Editing a minibinder against a Shewanella META domain protein

The target was a META domain-containing protein from Shewanella sairae, and the sequence used may represent a single domain of it. The site was a patch of strands and adjoining loop, where an aromatic side chain lay among positively charged ones. All structures and binding outcomes here were computed, and none was measured.

Target sequence: MKKLMLASTILLLSGCQSLSSENLETAIIGDWQIESVMGTPVVDSPASLKFDVDGRVAGNNSCNNFFGQYGVEGNDIKLTAKGSTRMMCPESLMRQANSIDRAIPLIALGETNMGQLELLDVTGKTVFVLNKL

Starting minibinder, 71 residues: DLIGPTYPFFLEDGTLAIVTFFATPEQYEEVMKEYEEELKKRNLTSKEQMDLLLDLLMDNGVDFIIDVYPN

The two are predicted to dock like this:
């Protein structure tokens, strides 16, 4: 007679879950430099995002400043651009700016780790990698 | 039916910034009423006046474009 005992071996990892259980809503606040967009390094530009406590987001796409709103629920995040400047830049910065602009609506998830922010699409593919300023 | 009013701001660094926003007549009235009321209460720089307008546009779901002319 085989005893099928459900031994609840709760493997309590003795790590405190490093207690930097980083609430995305709080951890995202501040200024972030964009390091990459859709896996391509961002170069030669001040590309950035700034998340304010009031649900405002602002940024630079390498050429133009943009302004909008964001919302966070758990690890879900959505950005909505509302306005931008309309400046002309050298071709390489314009191409990079277009890449950043097209990537913003793809953002669906976020995670932070030790001064790095990853923004991901709905499938979990990396859209942006950012470093805290 | 969206209208596209434009508003110039002569910023303290010599920049001319022209804000164009795209609002229904109702959104336009609501934004401008609140904007004008706030301007009466506060002694704002041109930059601060522009920033107030942008905040009110975003609060009311109104999209905008800013044309920037340095000097």

In the starting model, the binder's third strand paired with the target backbone through Phe64 and Ile66, while Met58 on its second helix rested against target Phe67. Binder aspartates formed salt bridges with target Arg56, Lys82 and Arg86. Each step edited the incumbent, the best design so far, and was judged against it.

1. Predicted binding verdict for Asp59 to Glu, Phe64 to Arg and Ile66 to Leu in the binder: greatly worsened. Asp59 had paired with target Arg56, and both strand residues had lain against target Phe67. The variant could not be placed reliably, so its contacts were unknown. Trading an aromatic ring for a positive charge beside target Lys82 was a plausible cause, though not an isolated one. The starting design stayed.

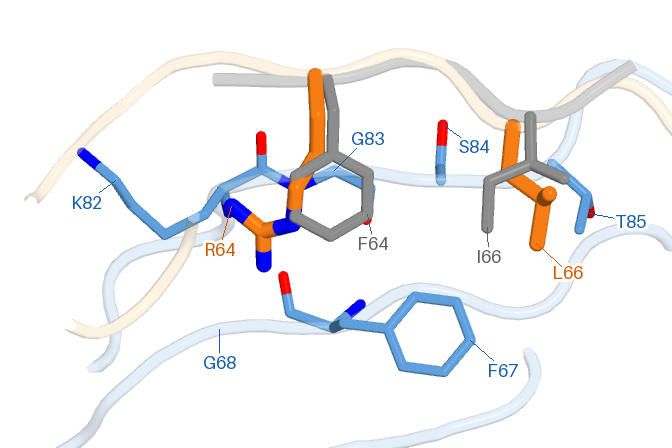
Phe64 to Arg and Ile66 to Leu, overlaid on the earlier pose near target Phe67, Lys82 and Thr85, with old side chains gray, new ones orange and target residues blue. Here and below, any dashes link polar atoms that lie close in one sampled model; a bond that most other predictions lack is treated as absent in the text.

2. The Gly61 to Asp, Asp63 to Asn variant was predicted to gain affinity. In this binder loop, Gly61 had only grazed target Lys82 while Asp63 held the salt bridge. Asp61 now took over that bridge, and Asn63 brushed target Ala81 and Lys82. Position 61 may have presented the charge to the lysine more comfortably. Both edits were carried forward.

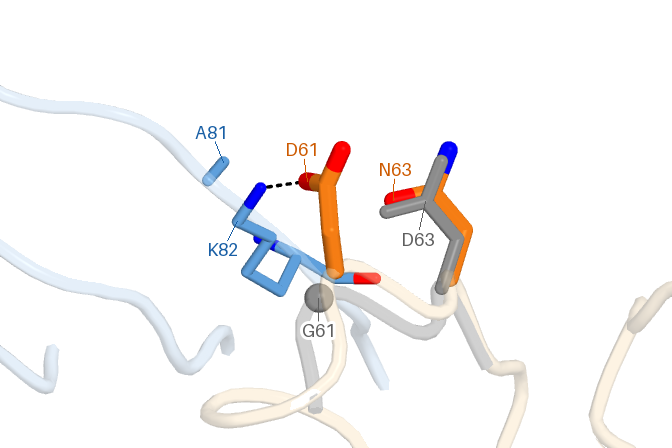
Gly61 to Asp and Asp63 to Asn beside target Ala81 and Lys82.

3. Assessed the Phe64 to Leu, Ile65 to Leu variant; computed verdict strongly detrimental. Phe64 had fitted against target Phe67, Lys82 and Gly83, and its strand neighbour Ile65 against Arg86. No dependable complex emerged. Since both replacements were hydrophobic, side-chain shape or aromaticity probably mattered here too. Neither edit was kept.

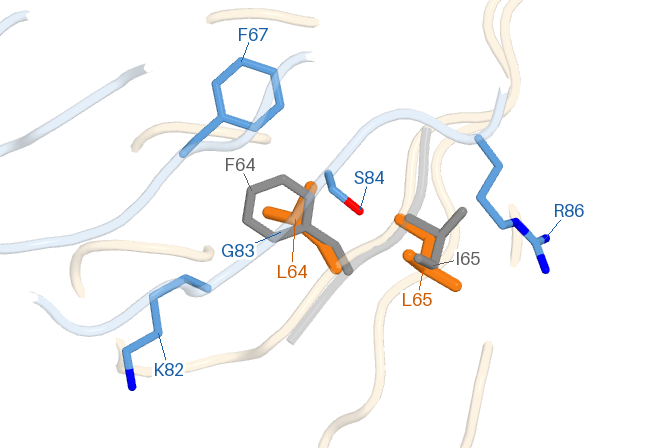
Phe64 to Leu and Ile65 to Leu with target Phe67, Lys82 and Arg86.

4. The modelled interaction between the target and the Asn63 to Trp, Phe64 to Asn, Val68 to Thr variant suffered badly. Asn63 had made only glancing contact, whereas Phe64 had covered target Phe67 and Val68 had met target Thr85. The variant's position on the target was uncertain. Making the strand more polar likely cost packing, although the bulky tryptophan in the loop could also have interfered. The incumbent stood.

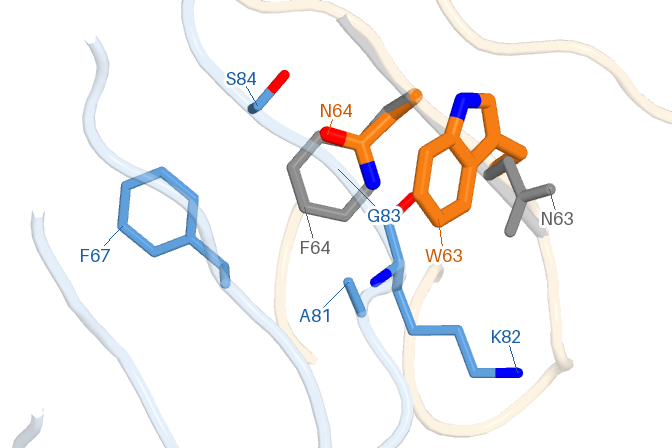
Asn63 to Trp and Phe64 to Asn, overlaid on the earlier pose near target Phe67, Ala81 and Lys82.

5. In the Met58 to Phe, Phe64 to Ala variant, predicted recognition of the target was far poorer than in the incumbent. The original residues had converged on target Phe67 from helix and strand, and no trustworthy arrangement replaced theirs. A ring on the helix apparently could not stand in for the one removed from the strand. The edits were dropped.

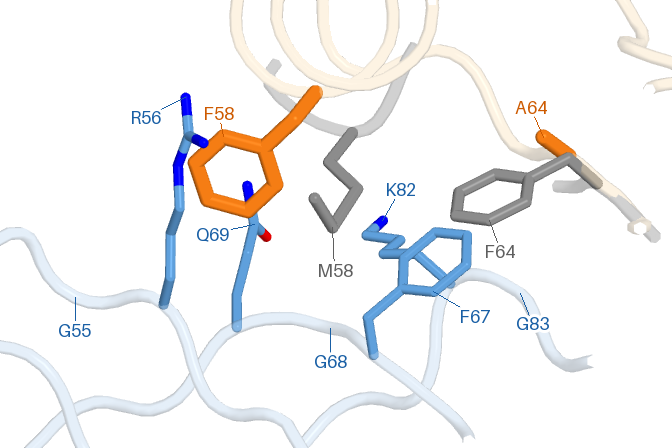
Met58 to Phe and Phe64 to Ala with target Arg56, Phe67, Gln69 and Lys82.

6. Predicted binding verdict for Asp61 to Ala and Phe64 to Arg: much worse. Asp61 had formed a salt bridge to target Lys82, with Phe64 lying alongside that lysine. The model settled on no clear binding mode. Lost aromatic packing and a less complementary charge may both have contributed. The incumbent was retained.

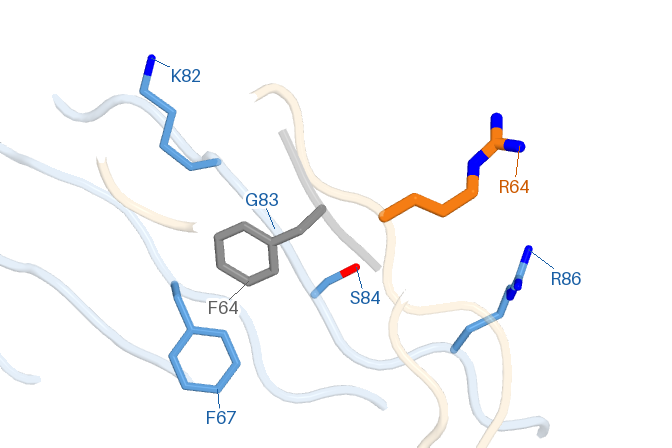
Phe64 to Arg, overlaid on the earlier pose near target Phe67, Lys82 and Arg86.

7. The Leu16 to Met, Asp61 to Gly variant was expected to lose affinity. Position 16, on the binder's second strand, had no persistent target contact in either form. Gly61 gave up the salt bridge to target Lys82, and with Asn at 63, neither loop position offered an acid. That seemed the likelier cause, and the variant was set aside.

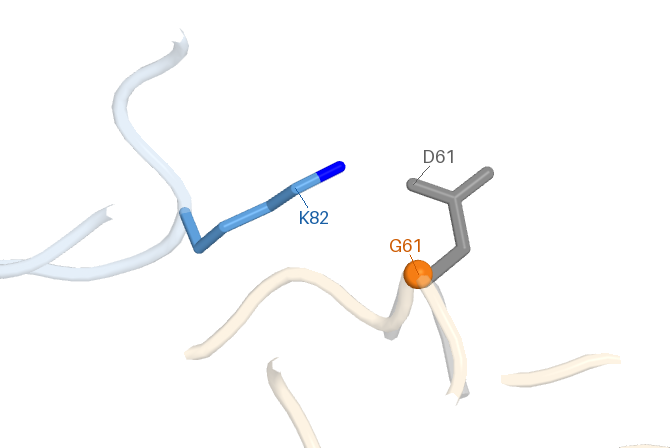
Asp61 to Gly beside target Lys82.

8. Assessed the Asp59 to Glu, Asn63 to Glu variant; computed verdict detrimental. On the helix, Glu59 preserved the salt bridge to target Arg56. In the loop, Glu63 only skimmed target Lys82, much as Asn63 had. The contacts did not explain the decline, and neither edit was adopted.

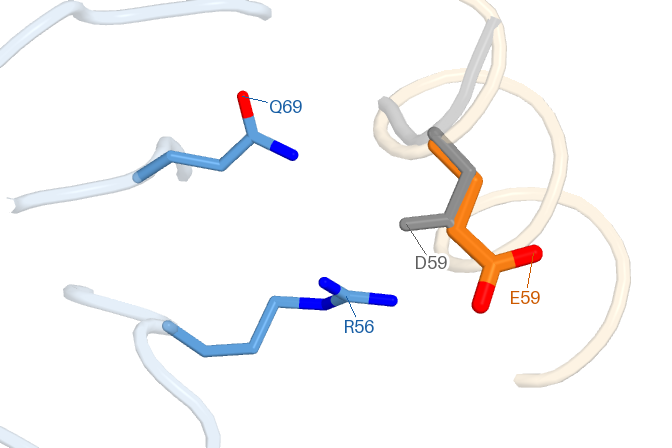
Asp59 to Glu with target Arg56 and Gln69.

9. The modelled interaction between the target and the Phe22 to Glu, Leu54 to Met, Met58 to Ile variant benefited. On the helix, Met54 reached target Phe67, which Leu54 had not. Ile58 kept the methionine's packing partners and lay against target Gln69 in place of a backbone hydrogen bond to it. Loop position 22 stayed out of the interface. Elsewhere, Asn63 gained a hydrogen bond to target Lys82 and Asp67 settled against target Arg86, while Ile66 lost its backbone bond to that arginine and Val68 left target Thr85. Fuller burial of Phe67 may have outweighed those losses. All three edits entered the incumbent.

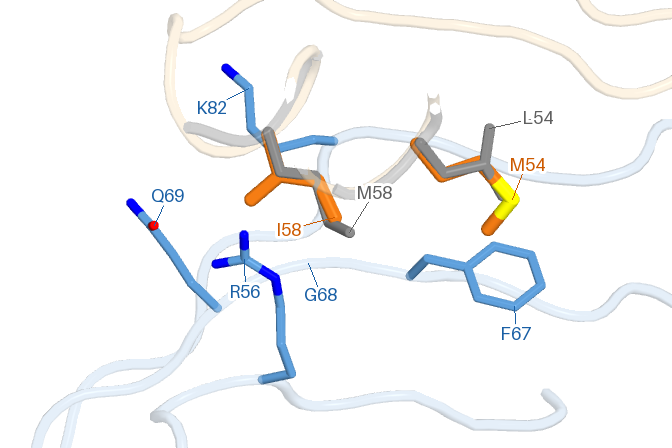
Leu54 to Met and Met58 to Ile with target Arg56, Phe67, Gln69 and Lys82.

10. In the Ile58 to Val, Ile65 to Trp variant, predicted recognition was poorer than in the incumbent. The shorter Val58 gained a backbone hydrogen bond to target Gln69 but no longer reached Arg56, Phe67 or Lys82. On the strand, Trp65 kept contact with target Arg86 and added Ser84, and Ile66 regained its lost backbone bond. Asp55 lost its backbone bond to target Arg56, and Asp67 its packing against Arg86. Thinner helix packing was a reasonable suspect. The edits were discarded.

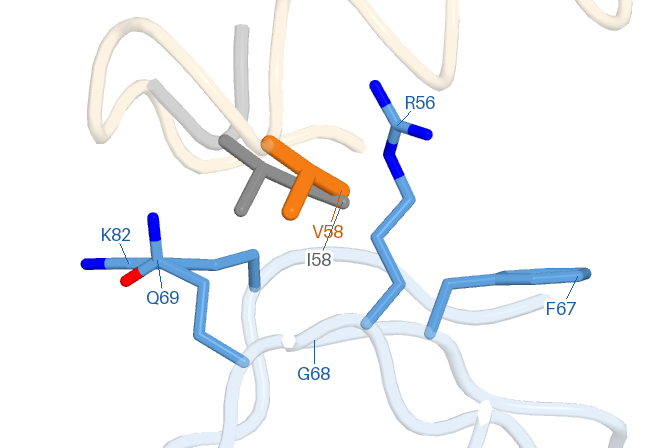
Ile58 to Val with target Arg56, Phe67, Gly68, Gln69 and Lys82.

11. Predicted binding verdict for Gly4 to Ser and Tyr7 to Met: improved. Neither binder position, one in a loop and one on the first strand, held a lasting target contact before or after. Ile66 recovered its backbone bond to target Arg86, while Asp67 stopped packing against that residue. Any benefit was presumably indirect, perhaps through the binder's own fold. Both edits were kept.

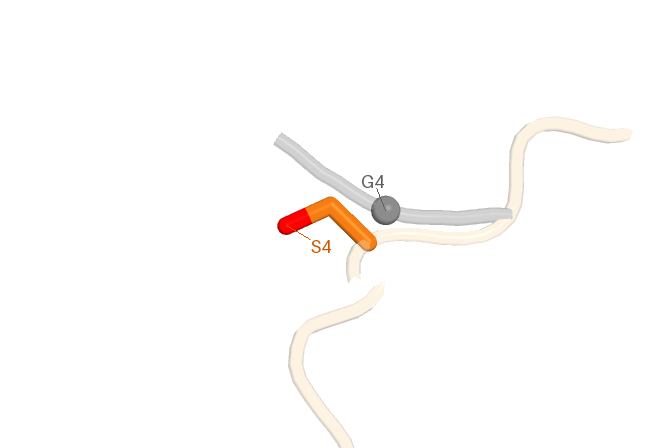
Gly4 to Ser, with no target residue near enough to draw.

12. The Leu16 to Met, Ile58 to Met, Ile65 to Phe variant was predicted to lose affinity. Met58 lacked the isoleucine's contact with target Gln69, and Asn63 lost its hydrogen bond to target Lys82. Phe65 leaned on target Arg86 as Ile65 had, and position 16 remained uninvolved. This fitted a preference for isoleucine at 58 without proving it. The incumbent stayed.

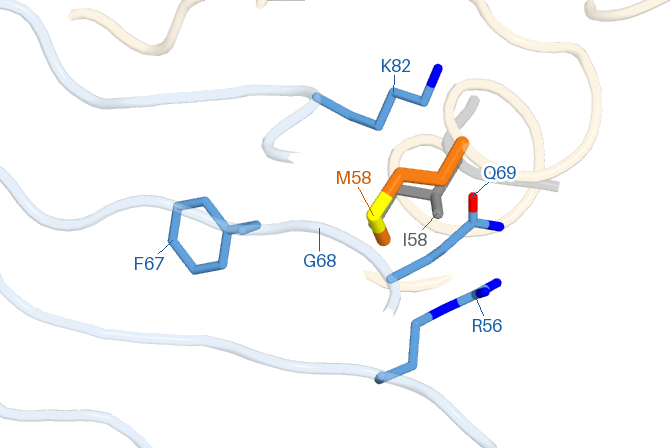
Ile58 to Met with target Arg56, Phe67, Gln69 and Lys82.

13. Assessed the Asn63 to Gln, Ile66 to Lys variant; computed verdict strongly detrimental. Gln63 touched target Lys82 without the former hydrogen bond. Lys66 still lay against target Phe67 and Thr85 and bonded to Ser84, but lost the backbone bond to Arg86, against which binder Asp67 now packed. Step 9 had tolerated losing that bond, so placing a charge on a hydrophobic patch in an already positive site seemed a better explanation. Neither edit survived.

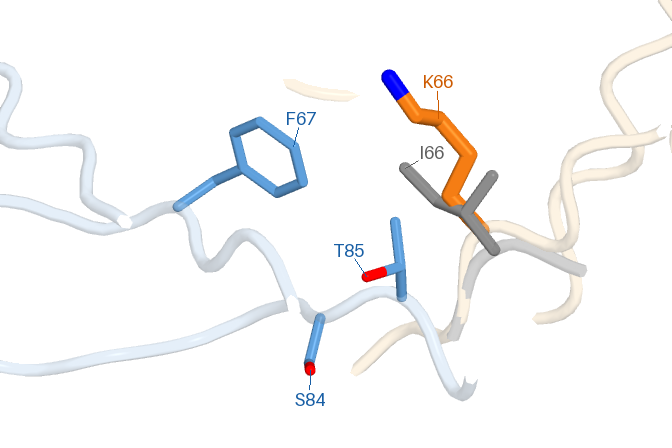
Ile66 to Lys with target Phe67, Ser84 and Thr85.

14. The modelled interaction between the target and the Asp55 to Glu, Asp61 to Gly, Asn63 to Glu variant suffered. On the helix, Glu55 rested on target Arg56 without the aspartate's salt bridge or backbone bond. Ile58 also left Arg56, gaining a backbone bond to target Gln69. In the loop, Gly61 lost the salt bridge and Glu63 the hydrogen bond to target Lys82. Poorer pairing with both basic residues probably accounted for the result. The incumbent was unchanged.

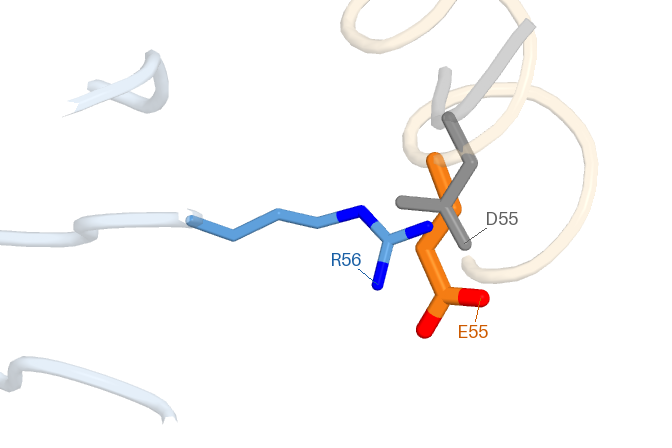
Asp55 to Glu beside target Arg56.

15. In the Asp59 to Glu, Phe64 to Ser, Asp67 to Glu variant, predicted recognition was far poorer than in the incumbent. The aspartates had bridged to target Arg56 and Arg86, and Phe64 had met target Phe67. The new complex was too uncertain to read contacts from. Both acids kept their charge, so suspicion again fell mainly on the missing ring. The variant was dropped.

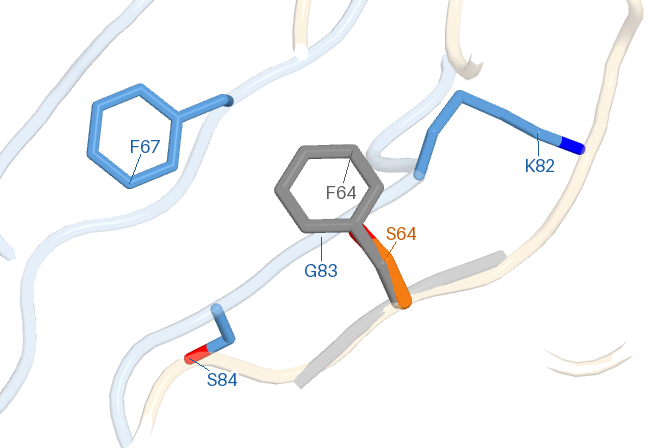
Phe64 to Ser, overlaid on the earlier pose near target Phe67, Lys82, Gly83 and Ser84.

16. Predicted binding verdict for Asp59 to Ser, Val62 to Leu and Asp67 to Glu: worsened. Ser59 reduced a salt bridge with target Arg56 to a hydrogen bond, and Glu67 kept only a faint contact where Asp67 had bridged to target Arg86. In the loop, Leu62 grazed target Lys82 just as valine had. The lost charge pairs were the likely cost, and no edit was retained.

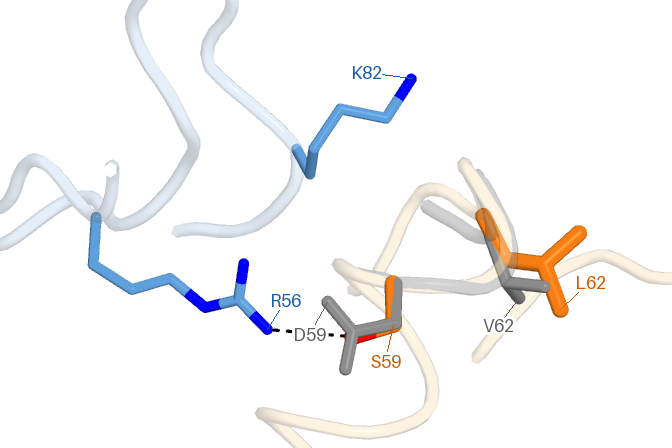
Asp59 to Ser and Val62 to Leu with target Arg56 and Lys82.

17. The Ile58 to Thr, Phe64 to Tyr variant was expected to lose affinity. Tyr64 reproduced the phenylalanine's packing and backbone bonds. The smaller, polar Thr58 withdrew from target Arg56 and Phe67, although binder Asp55 gained packing against Arg56. The contacts pointed to position 58, but a penalty from the tyrosine hydroxyl could not be excluded. The incumbent stood.

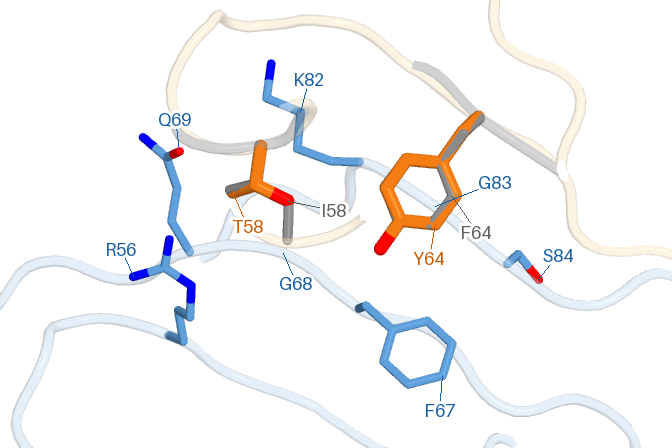
Ile58 to Thr and Phe64 to Tyr with target Arg56, Phe67, Gln69 and Lys82.

The best design overall came from step 11, and its predicted binding was far better than that of the start, with a confidently modelled interface. It carried Gly4 to Ser, Tyr7 to Met, Phe22 to Glu, Leu54 to Met, Met58 to Ile, Gly61 to Asp and Asp63 to Asn.

Final sequence: DLISPTMPFFLEDGTLAIVTFEATPEQYEEVMKEYEEELKKRNLTSKEQMDLLMDLLIDNDVNFIIDVYPN

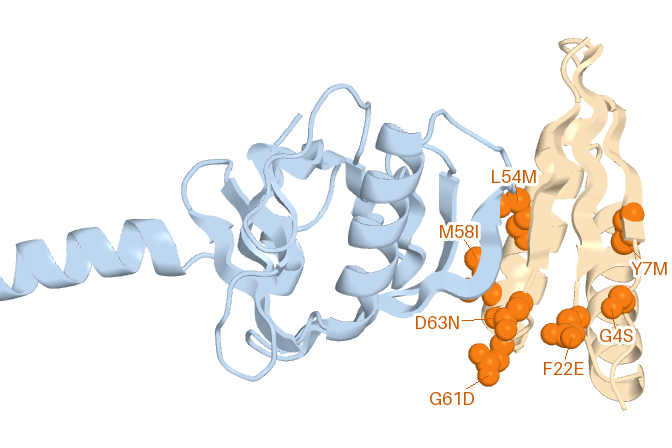
The whole final complex, with the target pale blue, the binder pale orange and side chains that differ from the start as orange spheres.

The predictions favored a binder that paired a strand with the target backbone at Lys82, Ser84 and Arg86 and surrounded target Phe67 with hydrophobic side chains. That meant an aromatic ring at binder position 64, preferably Phe, and Ile at 66, joined from the helix by Met54 and Ile58. Binder Ile65 lay against target Arg86, and variants with larger aromatics there brought no gain.

Around this core, the predictions favored short acidic side chains on the binder: Asp55 and Asp59 for target Arg56, Asp61 for Lys82 and Asp67 for Arg86, with the binder's neutral Asn63 adding a hydrogen bond to the lysine. They disfavored variants with a non-aromatic residue at 64, a positive charge at 66, a smaller side chain at 58, or those aspartates removed or lengthened to glutamate. Because every step combined edits, each single-position preference remained an inference, best supported for the ring at 64.